Student: The target is a MarR family winged helix-turn-helix transcriptional regulator from Streptomyces.

Target sequence: MQQYQGAVDDFDREMARLMGVNETDLRCLELLMSGEPVAPGDLREKLGLSSGSVTAMLDRLEKLEYLTRTPHPGDRRRSEVRITPRATTLAHGLMEPFLDEVFEQVTERYSGRELDLVVDFLDCVRGIQDSHRRRLRETPGPRTHGAAGEHAPGRRGEKGTRV

Starting minibinder: MIEKLLELMSKSGDVVREASKSSSDKIKKLAQIIYLMLATIILYAIYVISSSDGGGDDEIEKKLFDRAERQFDKFNFFINKKLN

Structure prediction before any mutation:
């Protein structure tokens, strides 16, 4: 698994390099890949950047023609950020050779019925997990586990004797 | 963080269900394979976070979630572009 995670990171790094952007720039484009317009403030929050850093990033990516900024249709004082066809075409072209090879090698090794079985099993478990996740969200209380809120690296904090 | 990973798993399953409406057998199978790759990343993240009982390293947990979310965004984009 660690080798797989390393390969994922290596691909993302090479994708950023081939697109001529840094890793944060690539993450911005990834957030825009849904095709839905995004406000600069939402990008700032998602990326953990200062307002100045977001502005510099958006200026850089706009100069590369990877995104556009247009006035918000409901409020002309705000803007919306959209990924461009140039960026999506380039990103797709970098991903396609990898995914084509994955498709070919996986379908050579495993039958359609075998793939259907694994997907059905995972979808079954996902449905059970999703049902229980909804119940947990409907149970407000002393446990707000996801709201632990430590975004900084975890110093052990206290005298480290929790265990 | 585990709740966020479970939500991402659910979204990954939605990608497969949406792609299952395609008339292209290749696109449907590709979506299944992408789901398996995403599930692998997500389940590994859940395993590591669940196994990190020494107080949890928030930066490691964030990196695991960010990696999974990045791959979801890119693979969802790729499939949706094939559907359209």
């Amino acid at each position: 698994m660690q080798q797989y995670q390393g390969a994922v990171d290596d691909f993302d790094r090479e994708m950023a390099r081939l697109m001529g952007v840094n890793e944060t720039d690539l993450r911005c484009l990834e957030l825009l890949m849904s095709g839905e317009p995004v406000a600069p403030g939402d990008l700032r929050e998602k990326l953990g950047l200062s307002s100045g850093s977001v502005t510099a990033m958006l200026d850089r990516l706009e100069k590369l023609e990877y995104l556009t900024r247009t006035p918000h249709p409901g409020d002309r004082r705000r803007s919306e950020v959209r990924i461009t066809p140039r960026a999506t075409t380039l990103a797709h072209g970098l991903m396609e050779p990898f995914l084509d090879e994955v498709f070919e090698q996986v379908t050579e090794r495993y039958s359609g019925r075998e793939l259907d079985l694994v997907v059905d099993f995972l979808d079954c478990v996902r449905g059970i997990q999703d049902s229980h996740r909804r119940r947990l969200r409907e149970t407000p209380g002393p446990r707000t586990h996801g709201a632990a809120g430590e975004h900084a690296p975890g110093r052990r904090g206290e005298k480290g004797t929790r265990v | 963080m585990i709740e966020k990973l479970l939500e991402l798993m659910s979204k990954s399953g939605d990608v497969v269900r949406e792609a299952s409406k395609s008339s292209s057998d290749k696109i449907k199978k590709l979506a299944q394979i992408i789901y398996l790759m995403l599930a692998t990343i997500i389940l590994y993240a859940i395993y590591v976070i669940s196994s990190s009982d020494g107080g949890g390293d928030d930066e490691i947990e964030k990196k695991l979630f960010d990696r999974a979310e990045r791959q979801f965004d890119k693979f969802n984009f790729f499939i949706n572009k094939k559907l359209n």

Tutor: All structures and binding effects here come from computation, not measurement.

Student: Take the binder swaps L36->I, L43->F and F78->Y. L36 touches target V118 and V119, L43 grazes target L122, and F78 lies against target H92, M95, E96 and L99. Which binds more tightly, variant or start?

Tutor: The variant is predicted to, so it becomes the parent, which is kept until something beats it. Binder I36, F43 and A39 now meet target L122, while Y78 keeps the old ring's partners. Fuller hydrophobic packing probably helps, though no swap is isolated.

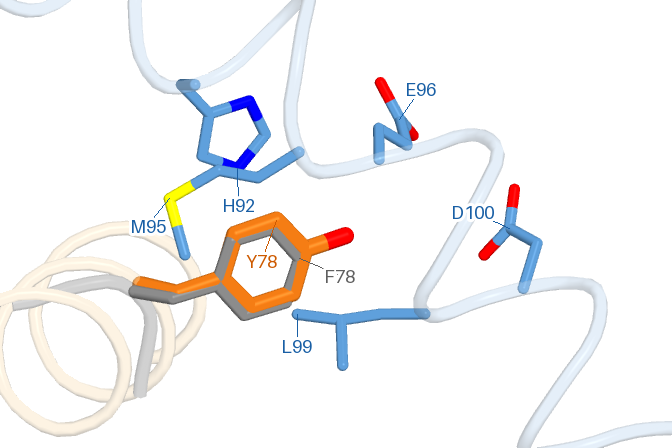
F78->Y beside target H92, M95, E96 and L99, with the old side chain gray, the new one orange and target residues blue. Each close-up shows one of several predicted models, with close polar atoms joined by dashes; some don't hold up in repeat predictions, and the text doesn't count them.

Student: Binder Q32 hydrogen-bonds to target D116, and F77 rests on target M33, T88 and H92. Is Q32->K with F77->N neutral for binding?

Tutor: Yes, as modelled. K32 forms a salt bridge with target D116; N77 keeps target M33 and hydrogen-bonds to the backbone of target E30. These polar contacts may offset the lost ring.

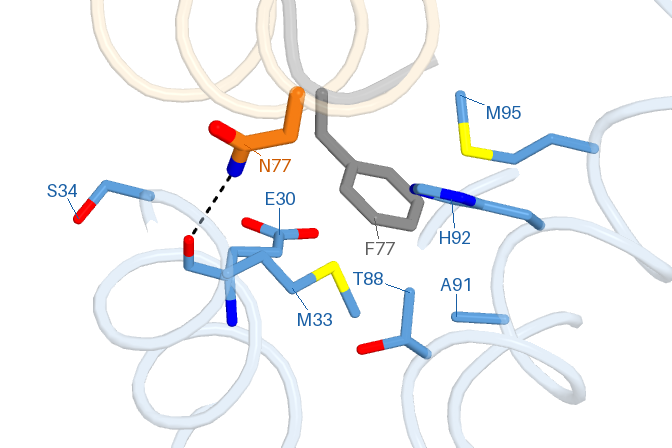
F77->N near target E30, M33, T88 and H92.

Student: Binder M9 touches target R126, S10 grazes it, and D73 pairs with target R27. Do M9->Q, S10->A and D73->N cost affinity?

Tutor: No, predicted affinity is preserved. Q9 and A10 both contact target R126. N73 gives up the salt bridge, but binder D66 picks up target R27, perhaps compensating.

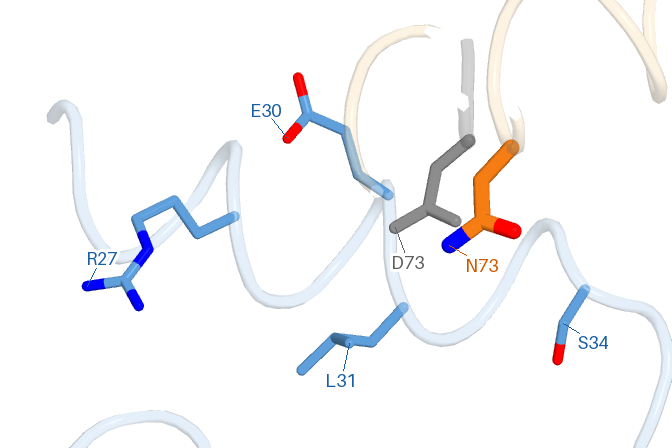
D73->N near target R27, E30 and S34.

Student: Predict how L30->E, D73->E and Y78->L affect complex formation. L30 sits on target F103, D73 pairs with target R27, and Y78 covers target H92, M95, E96 and L99.

Tutor: It is predicted to be strongly disfavoured. E73 keeps its salt bridge, but binder E30 puts negative charge near target D100, and L78 loses target E96. Repulsion and thinner packing may both contribute.

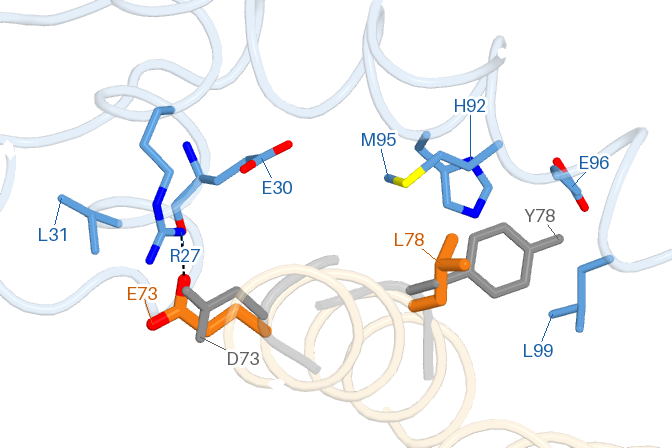
Y78->L and D73->E with target R27, H92, M95 and L99.

Student: What would you expect from R70->K with Y78->L? R70 forms salt bridges with target D12 and E30, and Y78 covers target H92, M95, E96 and L99.

Tutor: Weaker binding is expected. K70 bridges only to target D12, and L78 retains only target M95 and L99. Arginine's broad charged group may span two acids better, though either swap could be responsible.

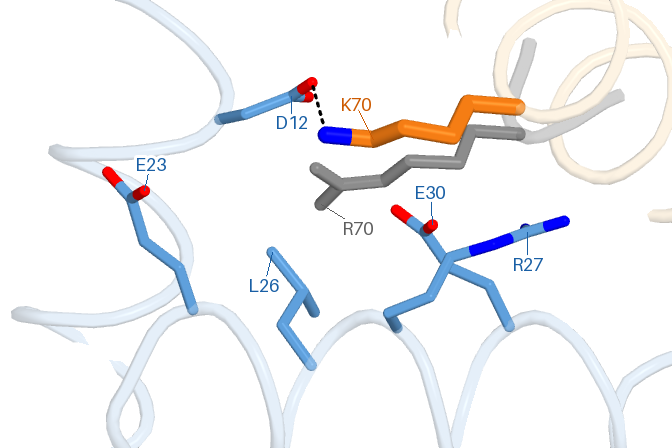
R70->K near target D12, R27 and E30.

Student: Q32->K changes the partner of target D116, and Y78->F removes a hydroxyl from the ring against target H92. Does variant or parent bind more tightly?

Tutor: Neither; the predictions look equivalent. K32 pairs with target D116, and F78 keeps the same neighbours. The hydroxyl seems dispensable, hinting that the earlier gain comes from binder position 36, 43 or both.

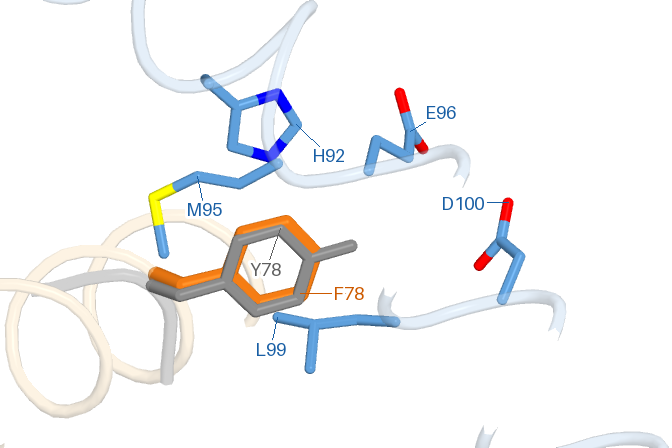
Y78->F beside target H92, M95, E96 and L99.

Student: Are Q32->Y and I36->L neutral together? Q32 bonds to target D116, and I36 touches target V118, V119 and L122.

Tutor: No, they are predicted to be very detrimental. Y32 loses the hydrogen bond, and L36 touches only target V118. Isoleucine's branching may fit this patch better, but the two effects can't be separated.

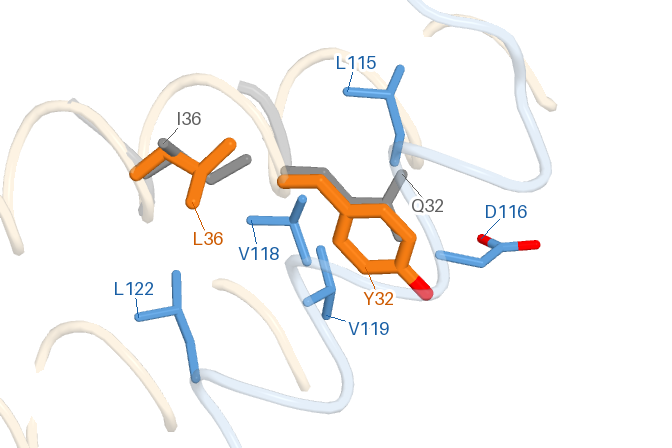
I36->L and Q32->Y with target D116, V118, V119 and L122.

Student: Do L6->K, Q32->W and K74->N cost affinity? L6 touches target Q129 and R133, Q32 bonds to target D116, and K74 bridges target D12 and E30.

Tutor: Yes, predicted affinity falls sharply, and no reliable bound arrangement emerges. Removing a positive charge between two acids is a plausible cause, but there are no new contacts to check.

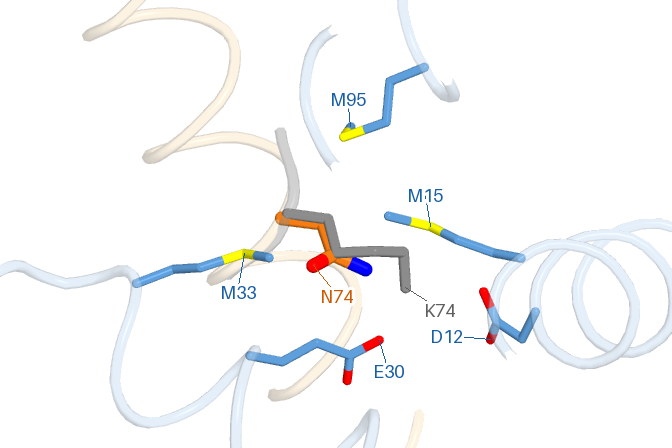
K74->N, laid onto the parent's pose, near target D12, M15, E30 and M95.

Student: Binder E69 pairs with target R27 and K46, and R70 with target D12 and E30. How do E69->D and R70->E affect complex formation?

Tutor: It is predicted to be disfavoured. The shorter D69 makes no lasting contact. E70 pairs with target R27 but sits near target E30, so repulsion probably compounds the lost bridges.

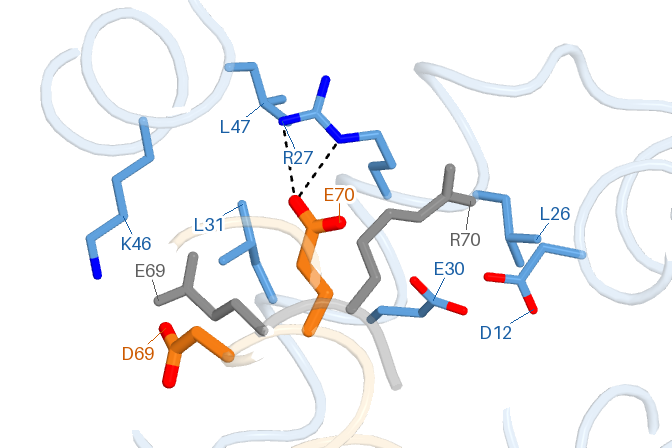
R70->E and E69->D near target D12, R27, E30 and K46.

Student: What should Q32->E, Y35->E and Y78->F do to binding? Q32 and Y35 hydrogen-bond to target D116 and D123 respectively, while Y78 lies against target H92.

Tutor: Weaken it, by the prediction. F78 keeps its contacts, but each new glutamate faces a target aspartate, likely trading a hydrogen bond for repulsion.

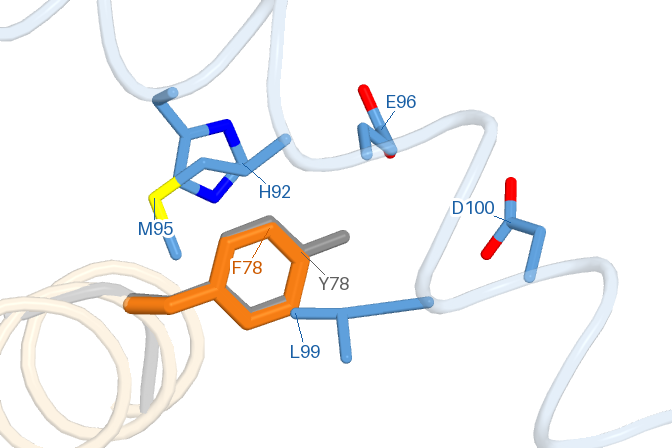
Y78->F with target H92, M95, E96 and L99.

Student: Consider I34->S, F65->Y and E69->R. I34 grazes target L99, F65 has no regular partner, and E69 pairs with target R27 and K46. Which binds more tightly, variant or parent?

Tutor: The parent, as modelled. None of the new side chains holds a contact. Losing the salt bridges at binder position 69 may contribute, though no swap is isolated.

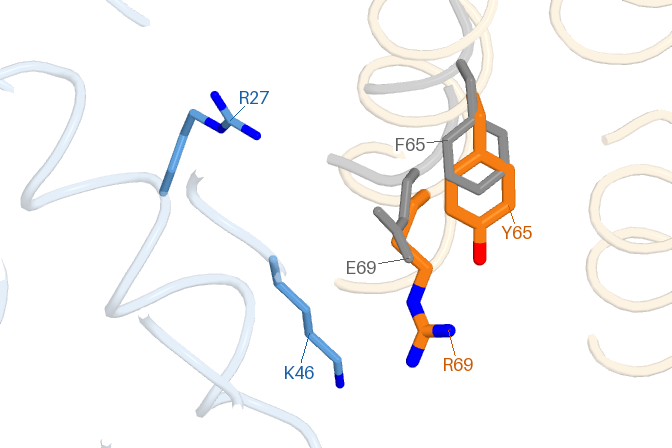
E69->R and F65->Y with target R27 and K46.

Student: Is R70->Q with F75->H neutral? R70 bridges target D12 and E30, and F75 rests on target M95 and L99.

Tutor: No, it is predicted to be detrimental. Q70 touches target R27 but bridges neither acid, again suggesting that the charge matters. H75 keeps both partners, though its more polar ring may suit them less.

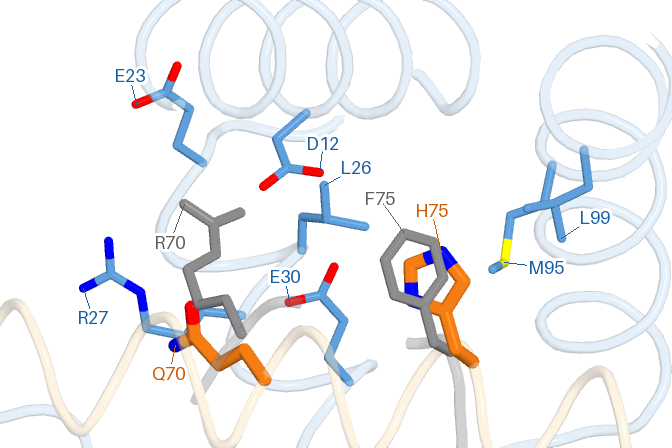
R70->Q and F75->H near target D12, E30, M95 and L99.

Student: Do S10->T, A39->R and R67->E lose affinity? S10 grazes target R126 and D130, A39 touches target L122, and R67 engages target Q5, V8 and D9.

Tutor: Yes, the computed loss is large, and the binder's placement is uncertain. R39 might crowd a hydrophobic contact, and E67 might repel target D9.

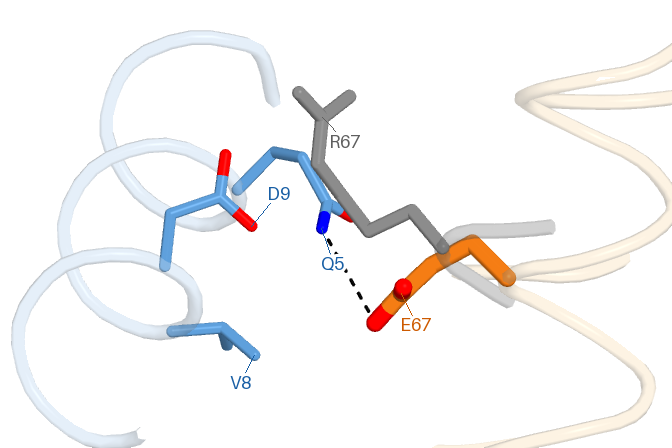
R67->E near target Q5, V8 and D9.

Student: Predict complex formation with Y35->R, E69->R and R70->D. Y35 lies against target V119, L122 and D123, E69 pairs with target R27 and K46, and R70 with target D12 and E30.

Tutor: It is predicted to be heavily disfavoured. R35 keeps only target V119, and R69 merely brushes target L31 and K46. D70 pairs with target R27, which binder D73 loses, but approaches target E30. Mismatched charges and reduced packing probably add up.

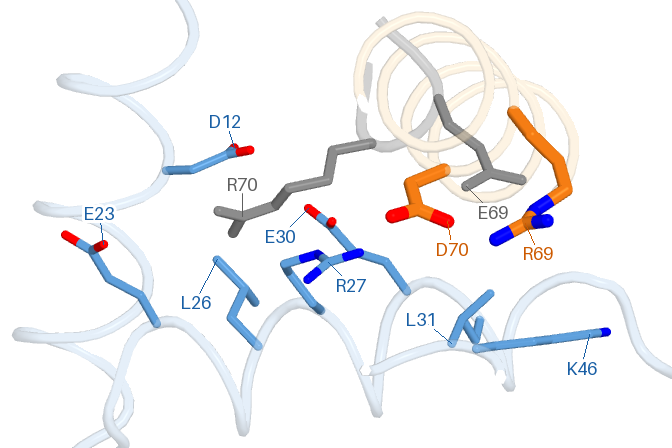
R70->D and E69->R near target D12, R27, E30 and K46.

Student: What would you expect from R17->Y, I33->F and F75->E? R17 has no stable contact, I33 nestles among target F103, V106 and L115, and F75 covers target M95 and L99.

Tutor: Much weaker binding is predicted, with no trustworthy complex to inspect. Binder F33 may be too bulky, and E75 would put charge against a hydrophobic surface.

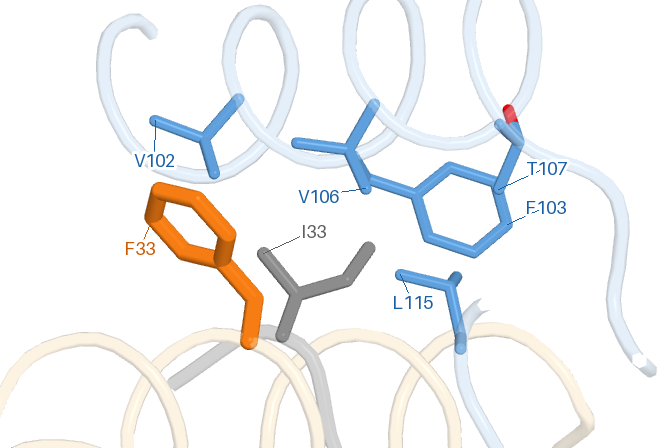
I33->F among target F103, V106 and L115.

Student: Compare L30->Y, F75->E and Y78->K with the parent. L30 touches target F103, while F75 and Y78 share target M95 and L99. Which binds more tightly?

Tutor: The parent, by a wide predicted margin. The variant finds no convincing placement. Replacing two rings with charges probably undermines that hydrophobic patch, though the part played by binder Y30 is unknown.

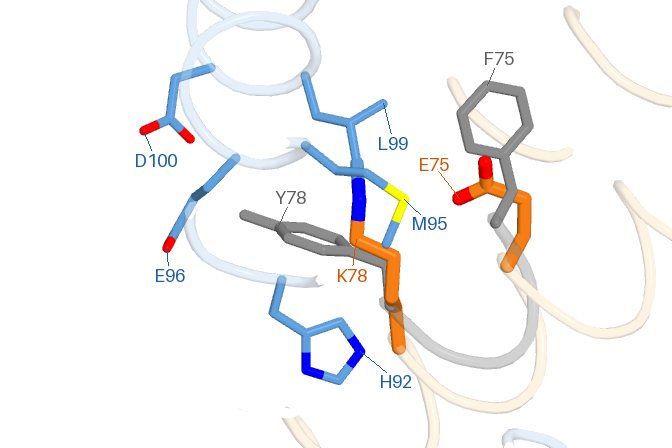
Y78->K and F75->E near target H92, M95, E96 and L99.

Student: Is G13->I with F77->S neutral? G13 has no consistent partner, and F77 rests on target M33, T88 and H92.

Tutor: No, it is predicted to be beneficial, and this variant becomes the parent. I13 reaches target D123, while binder M9 gains target L122 and binder R17 pairs with target D123. S77 keeps target M33 and hydrogen-bonds to target H92. Isoleucine may fill a gap and steady the first helix better than flexible glycine, but either swap could supply the gain.

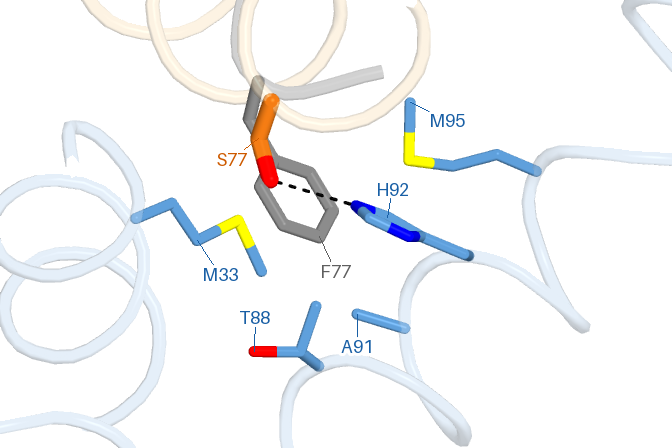
F77->S near target M33, T88 and H92.

Student: Do E3->D, E7->D and D73->N cost affinity? E3 pairs with target R133 and R137, E7 has no lasting contact, and D73 pairs with target R27.

Tutor: No, modelled affinity is about the same, so the parent stays. D3 keeps both bridges, and D7 remains unengaged. N73 hydrogen-bonds to the backbone of target E30 and L31, possibly making up for its lost bridge.

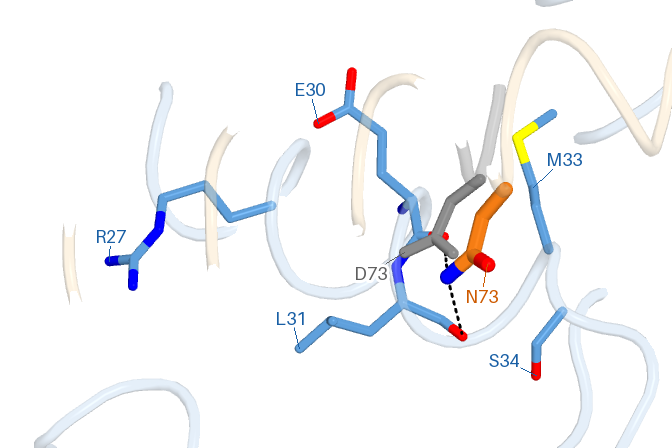
D73->N near target R27, E30, L31, M33 and S34.

Student: Which design comes out best overall?

Tutor: The one carrying G13->I, L36->I, L43->F, F77->S and F78->Y. It is predicted to bind far better than the start, with a confidently modelled interface.

Final sequence: MIEKLLELMSKSIDVVREASKSSSDKIKKLAQIIYIMLATIIFYAIYVISSSDGGGDDEIEKKLFDRAERQFDKFNSYINKKLN

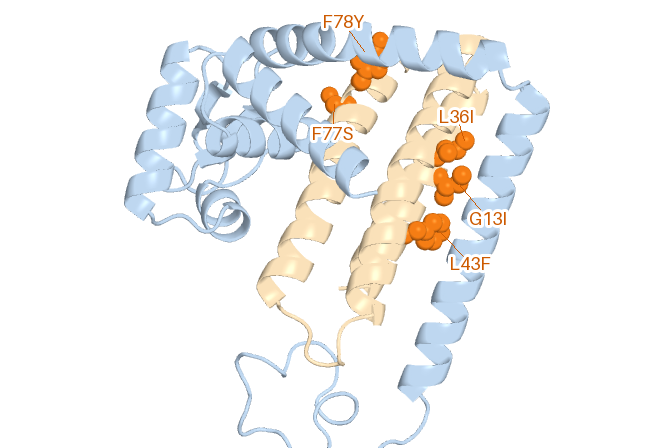
The final complex, with the target pale blue, the binder pale orange and side chains that differ from the start as orange spheres.

Student: What does this target want from a binder?

Tutor: The predictions favour hydrophobic packing bordered by matched charges, though grouped swaps make each position's role an inference. On the binder's second helix, I33 fits among target F103, V106 and L115, while I36, a small A39 and F43 gather around target L122. On the third, aromatic rings at 75 and 78 cover target M95 and L99, with phenylalanine or tyrosine serving at 78. Binder I13 and S77 are favoured as a pair.

They also favour binder R67, R70 and K74 facing the acidic target D9, D12 and E30, glutamate at binder 69 reaching target R27 and K46, and glutamine or lysine at binder 32 beside target D116. Binder position 73 appears more forgiving. The predictions argue against acids at binder 30, 32, 35, 67 and 70, large rings at 32 and 33, and charges at 39, 75 and 78.